Engineer: One helix of this target presents a phenylalanine among several leucines, with charged residues close by. The protein is an Hpt domain-containing protein from a Leptospiraceae bacterium, and the binder is a nanobody, numbered sequentially rather than by an antibody scheme.

Target: MGDLTSIIDPVKMEELRKLGGDTNEFLLELLNNYQSRFAELITEIEGHHNAGNLDGLRRSVHSLKGATVSLGLLNISRIIKDLDAEVKQANVDNVETSIKAMRDLEPELLELIAALQ

Starting binder: EVQLVESGGGLVQTGGSLRLSCTASGSISSFNRMGWYRQVPGTQYELVAGITSDGSTKYEDSVKGRFTISRDNAKNTLYLQMNSLKPEDTGMYYCAGVNLKLVEQSWGQGTQVTVSS

The predicted pose of the binder on its target:
Amino acid sequence: MGDLTSIIDPVKMEELRKLGGDTNEFLLELLNNYQSRFAELITEIEGHHNAGNLDGLRRSVHSLKGATVSLGLLNISRIIKDLDAEVKQANVDNVETSIKAMRDLEPELLELIAALQ
Amino acid sequence: EVQLVESGGGLVQTGGSLRLSCTASGSISSFNRMGWYRQVPGTQYELVAGITSDGSTKYEDSVKGRFTISRDNAKNTLYLQMNSLKPEDTGMYYCAGVNLKLVEQSWGQGTQVTVSS
């Protein structure tokens, strides 16, 4: 199982639990919605990158960053924060690598969701 | 992205009342849940009161019967009526809202409430 504090910021996790009334139900609802949102935004990021659509790329990267950071997801946040800064500077060199790295972290997201059931 | 701004804080004597307002830059009807949080410096945030889009409310035990949360979707404003204030109610009060579909949360910058003996 590992230590969940390597996956999600424990301060943010507790804040979100308390917003839901001191159960995991609301946090789980957020994380399940994030899983779907993550898949949608990754597809958008890929599509915009492949099309050379820098404005679309910036918007979709920014949206993924917002959702990821708001949940305190530590490892995905590190990647998406760097990518957001890069695409703001019109640097698209690491988009494909960043997508792969974030996809490789989906199992730890599933581990977190399972641990909170 | 909806921004939240709190107002109505201040200095009040024990037994007094304050009404906090949280005004949004856009529609609060998109928030599935909203709440008021408070923090004494050096401590963790605690939920004071929460309200869902269907109008269900929750209160921290120490404020039940004294505080009332309400929302006015037409004015895009969340309120916290605070009666019978005690020195232990002193803290920075924050308004927050969560959009579950987009996995977005918004937090205000806070308003100070100080209750003197």
């Amino acid at each position: 199982m590992g230590d969940l504090t390597s996956i999600i910021d424990p301060v943010k996790m507790e804040e979100l639990r308390k917003l839901g009334g001191d159960t995991n139900e609301f946090l789980l609802e957020l994380l399940n919605n994030y899983q779907s949102r993550f898949a949608e935004l990754i597809t958008e990021i890929e599509g915009h990158h492949n099309a050379g659509n820098l404005d679309g790329l910036r918007r979709s990267v920014h949206s993924l960053k917002g959702a990821t950071v708001s949940l305190g997801l530590l490892n995905i946040s590190r990647i998406i924060k760097d990518l957001d800064a890069e695409v703001k500077q019109a640097n698209v060199d690491n988009v494909e690598t960043s997508i792969k790295a974030m996809r490789d972290l989906e199992p730890e997201l599933l581990e977190l969701i399972a641990a909170l059931q | 992205e909806v921004q939240l701004v709190e107002s109505g804080g201040g200095l009040v004597q024990t037994g007094g009342s304050l009404r906090l307002s949280c005004t949004a830059s856009g529609s609060i009807s998109s928030f599935n849940r909203m709440g008021w949080y408070r923090q004494v410096p050096g401590t963790q945030y605690e939920l004071v009161a929460g309200i869902t889009s269907d109008g269900s409310t929750k209160y921290e035990d120490s404020v039940k019967g004294r505080f009332t949360i309400s929302r006015d979707n037409a004015k895009n404003t969340l309120y916290l009526q605070m009666n019978s204030l005690k020195p232990e109610d002193t803290g920075m009060y924050y308004c927050a809202g969560v959009n579950l579909k987009l996995v977005e949360q918004s937090w205000g910058q806070g308003t100070q409430v100080t209750v003197s003996s």

Where do they meet?

Analyst: Every structure here is modelled, and every binding outcome is a prediction drawn from those models. That phenylalanine is the target's F26, which meets binder R33 and V98. The binder's CDR3 also reaches across target L30, N33, Y34, A67, S70 and L71, while its framework Y37 rests against target L19 and hydrogen bonds to that residue's backbone.

Engineer: I'll call the best design so far the template, and each candidate mutates it. Start with R to W at position 33, in CDR1, where the arginine touches target F26 and forms a salt bridge with E29. Is binding better or worse?

Analyst: Better, in the prediction, so this becomes the template. The tryptophan keeps F26 but gives up the salt bridge, and binder L47 gains target G21. An aromatic partner for F26 seems worth more than the charge pair.

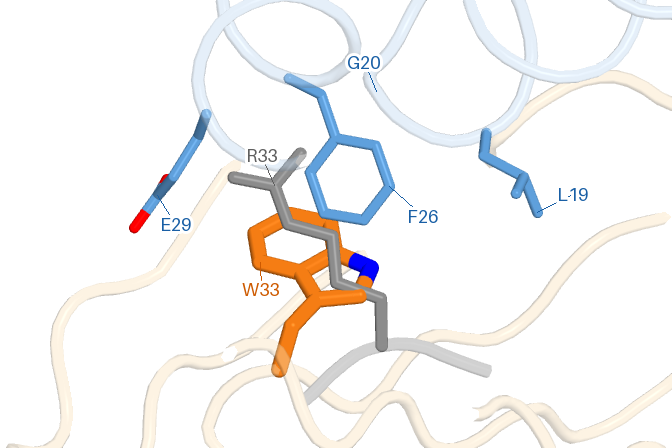
R to W at position 33 near target F26 and E29, with the old side chain gray, the new one orange and target residues blue. Each close-up shows one of several predicted models, with close polar atoms joined by dashes; the description keeps to bonds found in a majority of the models.

Engineer: In CDR3, take L to G at position 102 with V to F at position 103. The leucine touches target R37, and the valine N33, Y34, A67 and L71. Does this candidate at least equal the template?

Analyst: It is predicted to match it, so the template stays. F103 keeps the valine's partners, and G102 makes a backbone hydrogen bond to target S70. Glycine's flexibility might help accommodate the ring, but the two effects can't be separated.

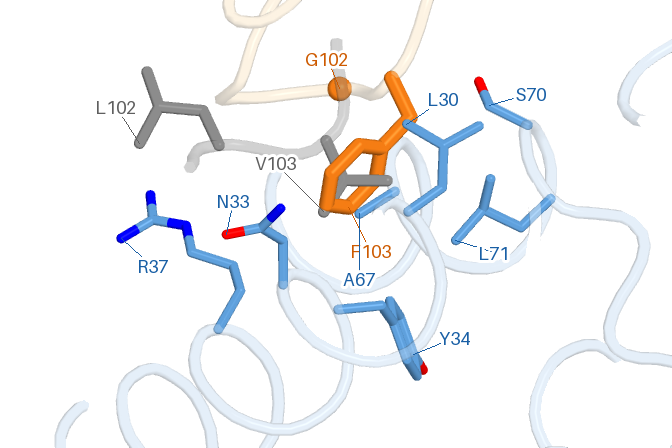
L to G at position 102 and V to F at position 103, near target Y34, R37 and S70.

Engineer: Does V to L at position 98, the CDR3 valine against target F26, damage the interface?

Analyst: Yes, predicted binding suffers. Leucine still touches F26, so the contacts don't explain it; room for a longer side chain may be limited.

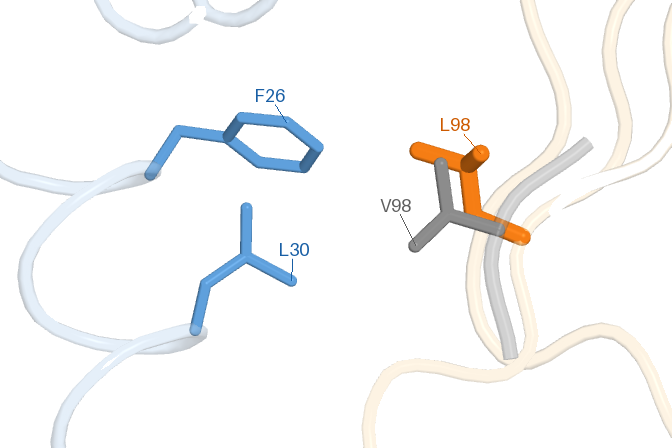
V to L at position 98, beside target F26 and L30.

Engineer: How about L to V at position 102 with V to L at position 103? The originals meet target R37 and the patch around Y34, respectively.

Analyst: Far worse, by prediction. V102 has no stable partner, L103 loses target N33, and binder L100 loses its backbone hydrogen bond to N33. The loop may sit differently, through either mutation or both.

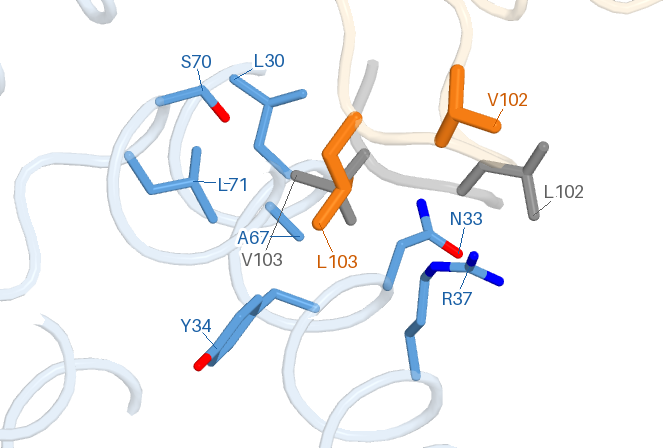
L to V at position 102 and V to L at position 103, near target N33, Y34 and R37.

Engineer: Consider V to A at position 98 with L to N at position 100. Both originals touch target F26, and the leucine also meets E29, L30 and N33. Does that keep up with the template?

Analyst: No, it is predicted to fall far short. The model can't place the binder reliably, so new contacts are unknown. Together the mutations remove much of the hydrophobic surface facing F26, a plausible cause.

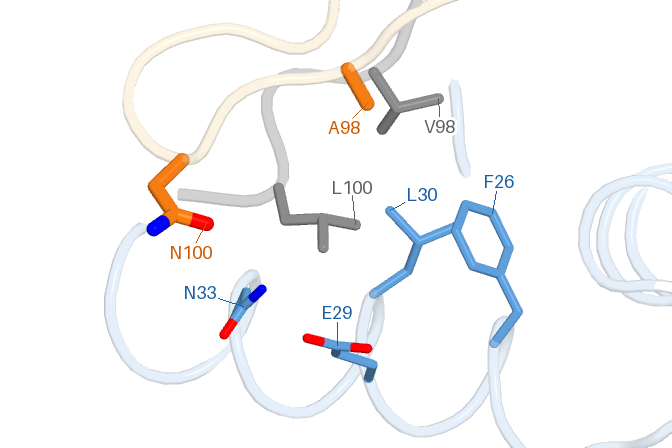
V to A at position 98 and L to N at position 100, laid onto the template's pose near target F26 and L30.

Engineer: Is V to N at position 103 harmful? That valine lies against target N33, Y34, A67 and L71.

Analyst: Yes, binding is expected to suffer badly, and again no trustworthy pose emerges. Burying a polar amide in this largely hydrophobic patch probably costs hydrogen bonds to water without replacing them.

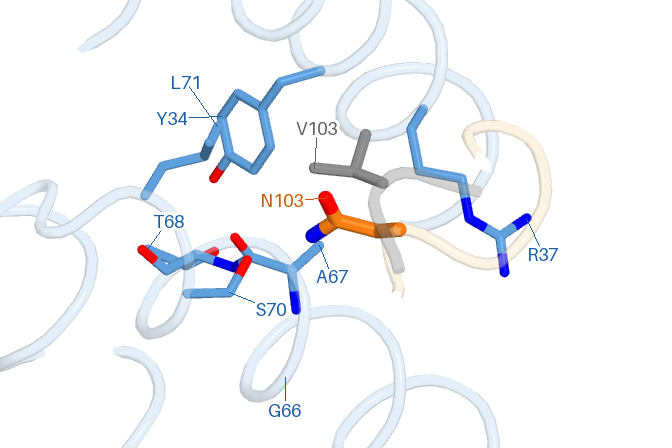
V to N at position 103, laid onto the template's pose near target Y34, A67 and L71.

Engineer: Which way does L to F at position 100 move binding? The leucine covers target F26, E29 and L30, and its backbone hydrogen bonds to N33.

Analyst: The prediction improves, and the template now carries W33 and F100. Those contacts all persist, while binder V98 shifts from target F26 to L19. A flat ring probably covers the same helix face more fully.

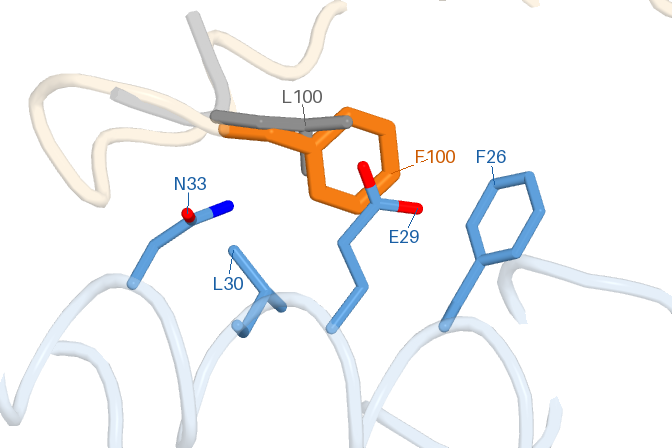
L to F at position 100, against target F26, E29, L30 and N33.

Engineer: Does L to V at position 102 meet the standard by itself? In this template the leucine only grazes target R37 and A67.

Analyst: No, the prediction is far below it. Valine grazes the same residues, V98 returns to target F26, and F100 loses its backbone hydrogen bond to N33. These small shifts don't readily explain so large a drop.

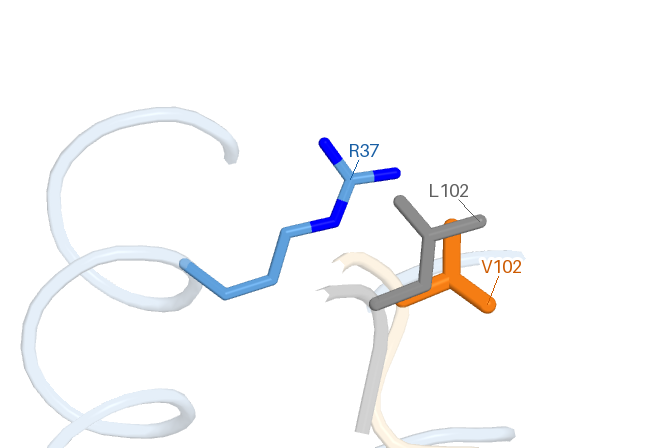
L to V at position 102, near target R37.

Engineer: Would F to Y at position 100 with K to A at position 101 hurt? The phenylalanine spans target F26 to N33, and the CDR3 lysine brushes N33 and R37.

Analyst: Yes, modelled binding weakens. Y100 keeps the ring's partners without the backbone bond, and A101 brushes target N33 and A67. Binder K58 gains a hydrogen bond to target T23, but V103 loses N33 and Y34. Either mutation could be displacing the loop.

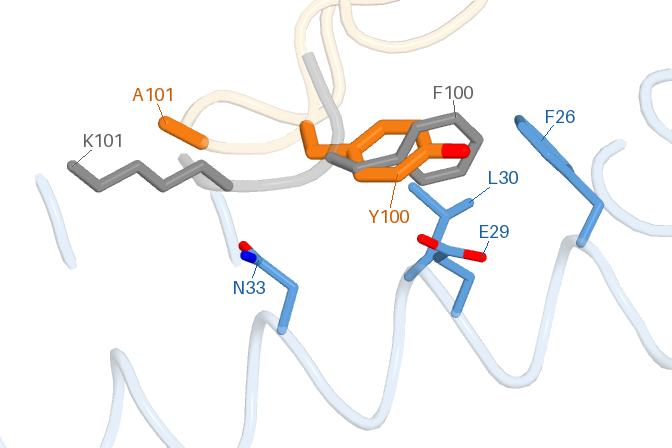
F to Y at position 100 and K to A at position 101, near target F26, E29 and N33.

Engineer: Tell me how V to L at position 103 fares alone. The valine has target N33, Y34, A67 and L71, plus a backbone hydrogen bond to S70.

Analyst: It is predicted to bind worse. Leucine reaches target L30 but loses N33 and the S70 bond. It is just as nonpolar as valine, so shape is the likelier problem.

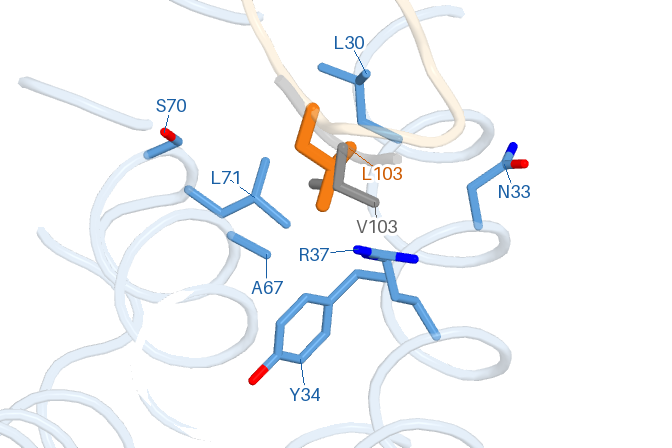
V to L at position 103, among target L30, Y34, A67 and L71.

Engineer: I need something at least as good as the template. Does F to W at position 100, replacing the ring on target F26, E29 and L30, qualify?

Analyst: No, it misses by a wide margin in the prediction. Tryptophan touches target E29, L30 and N33 but leaves F26, and binder V103 loses N33 and Y34. The double ring seems too bulky to seat without disturbing its neighbours.

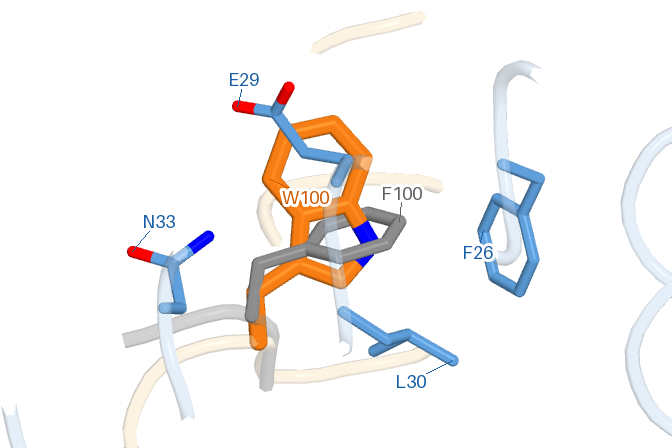
F to W at position 100, near target F26, E29, L30 and N33.

Engineer: Does V to T at position 98 do any damage? The valine currently touches target L19.

Analyst: No, predicted binding holds about level, and the template keeps valine. Threonine contacts target F26 instead. Its nearly identical shape suggests that size matters more here than strict hydrophobicity.

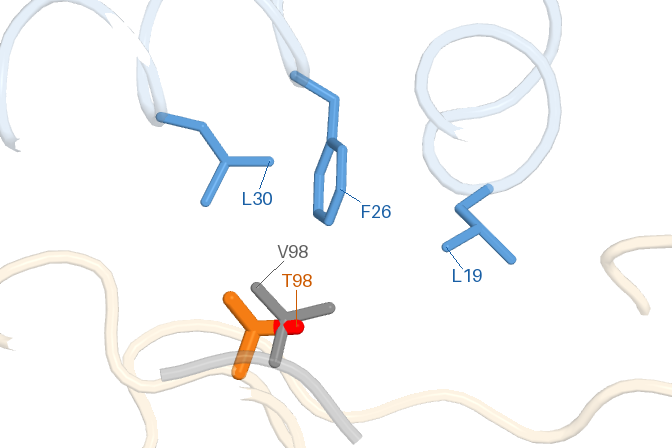
V to T at position 98, near target L19, F26 and L30.

Engineer: Take V to I at position 103 with Q to F at position 105, both in CDR3. The valine sits in the target's Y34 patch, and the glutamine hydrogen bonds to the backbone of S70. Better or worse?

Analyst: Predicted binding is better, and both join the template. I103 keeps the patch and adds target L30, while F105 lies against L16, L19, L30, S70 and L71. Both hydrogen bonds to S70 disappear, as does the one from F100 to N33. Added hydrophobic burial probably outweighs them, though neither mutation can claim the gain alone.

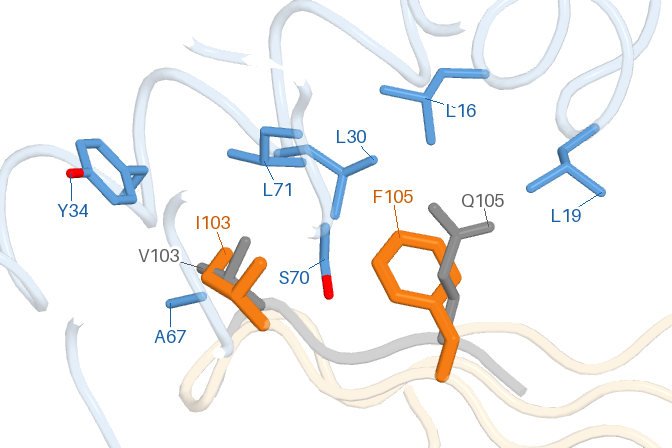
V to I at position 103 and Q to F at position 105, near target L16, L19, L30 and L71.

Engineer: Does F to Y at position 105, changing that ring among the target's leucines, equal the new template?

Analyst: No, it is expected to fall short. Tyrosine hydrogen bonds to target K12, E15 and the S70 backbone, but loses L30 and L71. Its hydroxyl seems to draw the ring toward polar partners, which don't repay the lost burial.

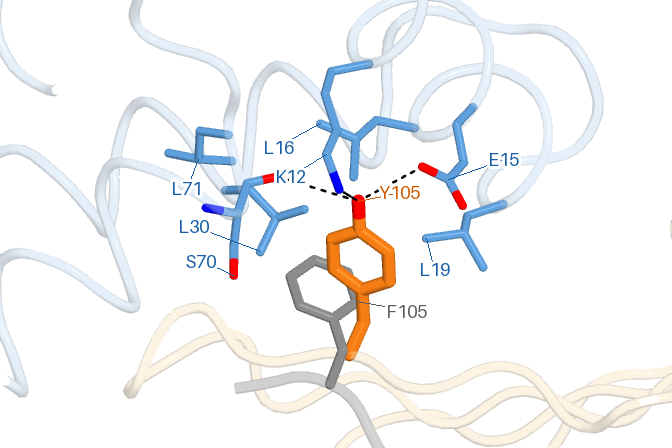
F to Y at position 105, near target K12, E15, L30 and L71.

Engineer: Is there a cost to L to I at position 102, where leucine just skims target R37 and A67?

Analyst: No, the prediction is about the same, so leucine stays. Isoleucine settles against R37, and binder V98 loses target F26. Isoleucine branches like valine, so branching alone seems not to explain valine's earlier drop.

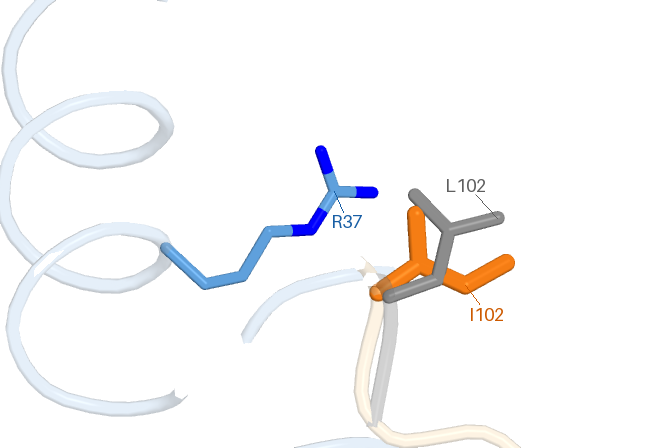
L to I at position 102, beside target R37.

Engineer: How does F to V at position 100 with L to F at position 102 compare? The ring touches target F26, E29, L30 and N33, and the leucine skims R37 and A67.

Analyst: It is predicted to be worse. V100 loses target N33, while F102 leans on R37. Reduced coverage at 100 would fit the earlier gain from phenylalanine there, but F102 may contribute too.

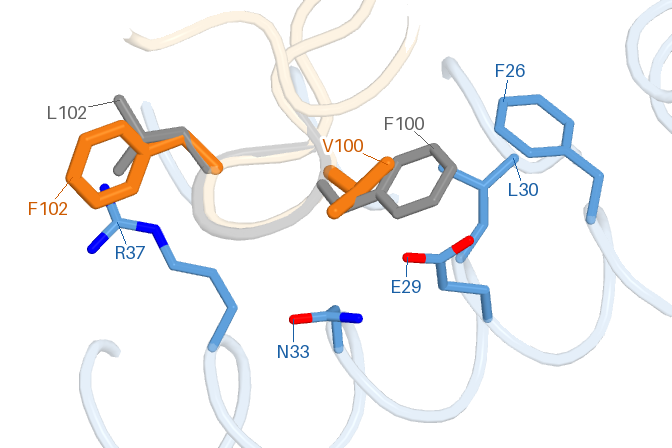
F to V at position 100 and L to F at position 102, near target F26, N33 and R37.

Engineer: Does L to D at position 102 with F to L at position 105 clear the bar? The leucine is near target R37, and the ring covers the leucine cluster and S70.

Analyst: No, it computes as weaker. D102 forms a salt bridge with target R37, but L105 only brushes L16, L19 and S70, losing L30 and L71. The emptier cluster is a plausible cause, although the aspartate's effect isn't isolated.

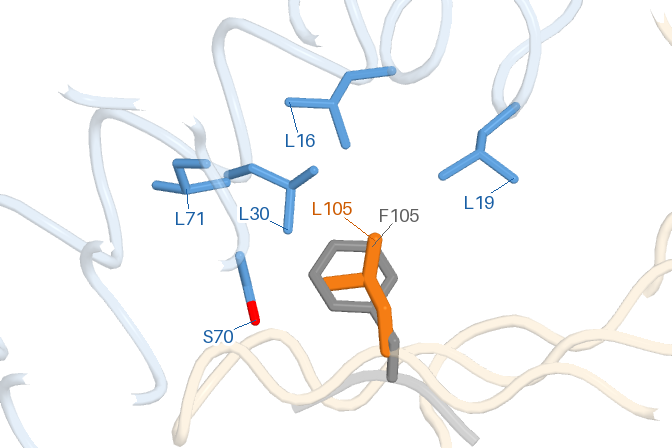
F to L at position 105, near target L16, L19, L30 and L71.

Engineer: Would K to R at position 101 impair binding? The lysine makes light contact with target N33 and R37.

Analyst: No, predicted binding holds, and the template is unchanged. Arginine forms a salt bridge with target E40 but also approaches the positive R37, so attraction and repulsion may cancel.

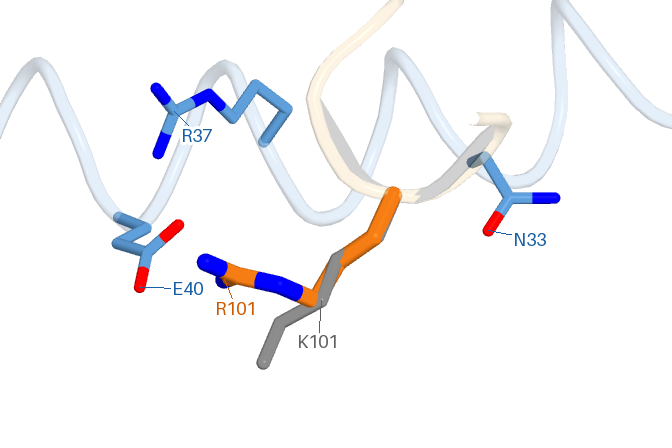
K to R at position 101, near target N33, R37 and E40.

Engineer: Which design comes out best overall?

Analyst: The one carrying W33, F100, I103 and F105. It is predicted to bind far better than the start, with a confidently modelled interface.

Final binder: EVQLVESGGGLVQTGGSLRLSCTASGSISSFNWMGWYRQVPGTQYELVAGITSDGSTKYEDSVKGRFTISRDNAKNTLYLQMNSLKPEDTGMYYCAGVNFKLIEFSWGQGTQVTVSS

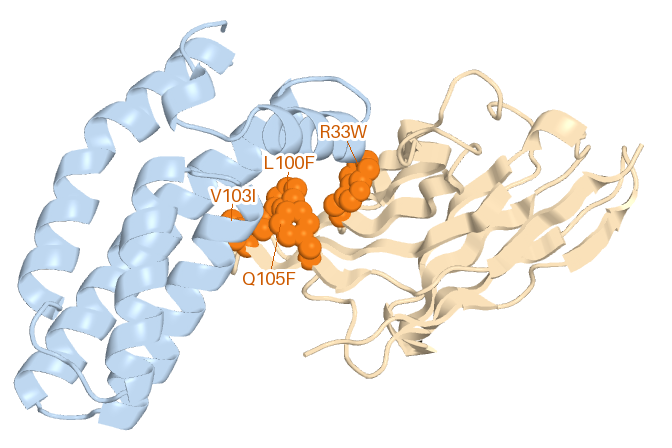
The final complex, target pale blue and binder pale orange, with side chains that differ from the start as orange spheres.

Engineer: So what does this target want from a binder?

Analyst: The predictions favor well-fitted hydrophobic side chains across its helices. Around target F26, they favor tryptophan at binder position 33, a compact valine or threonine at 98, and phenylalanine at 100. The target's Y34, A67 and L71 patch suits valine or, alongside F105, isoleucine at 103. Phenylalanine at 105 covers the cluster of target L16, L19, L30 and L71. In the binder's framework, Y37 and W107 flank target L19, while K58 in CDR2 hydrogen bonds to the backbone of target G20.

The predictions argue against leucine at 98, tryptophan at 100, asparagine or leucine at 103, and tyrosine at 105. Position 101 accepts lysine or arginine. Position 102 takes leucine or isoleucine but fares badly with valine, despite its slight contact. Above all, avoid trading hydrophobic fit for polar contacts: no candidate with a new salt bridge improves on its template in these predictions.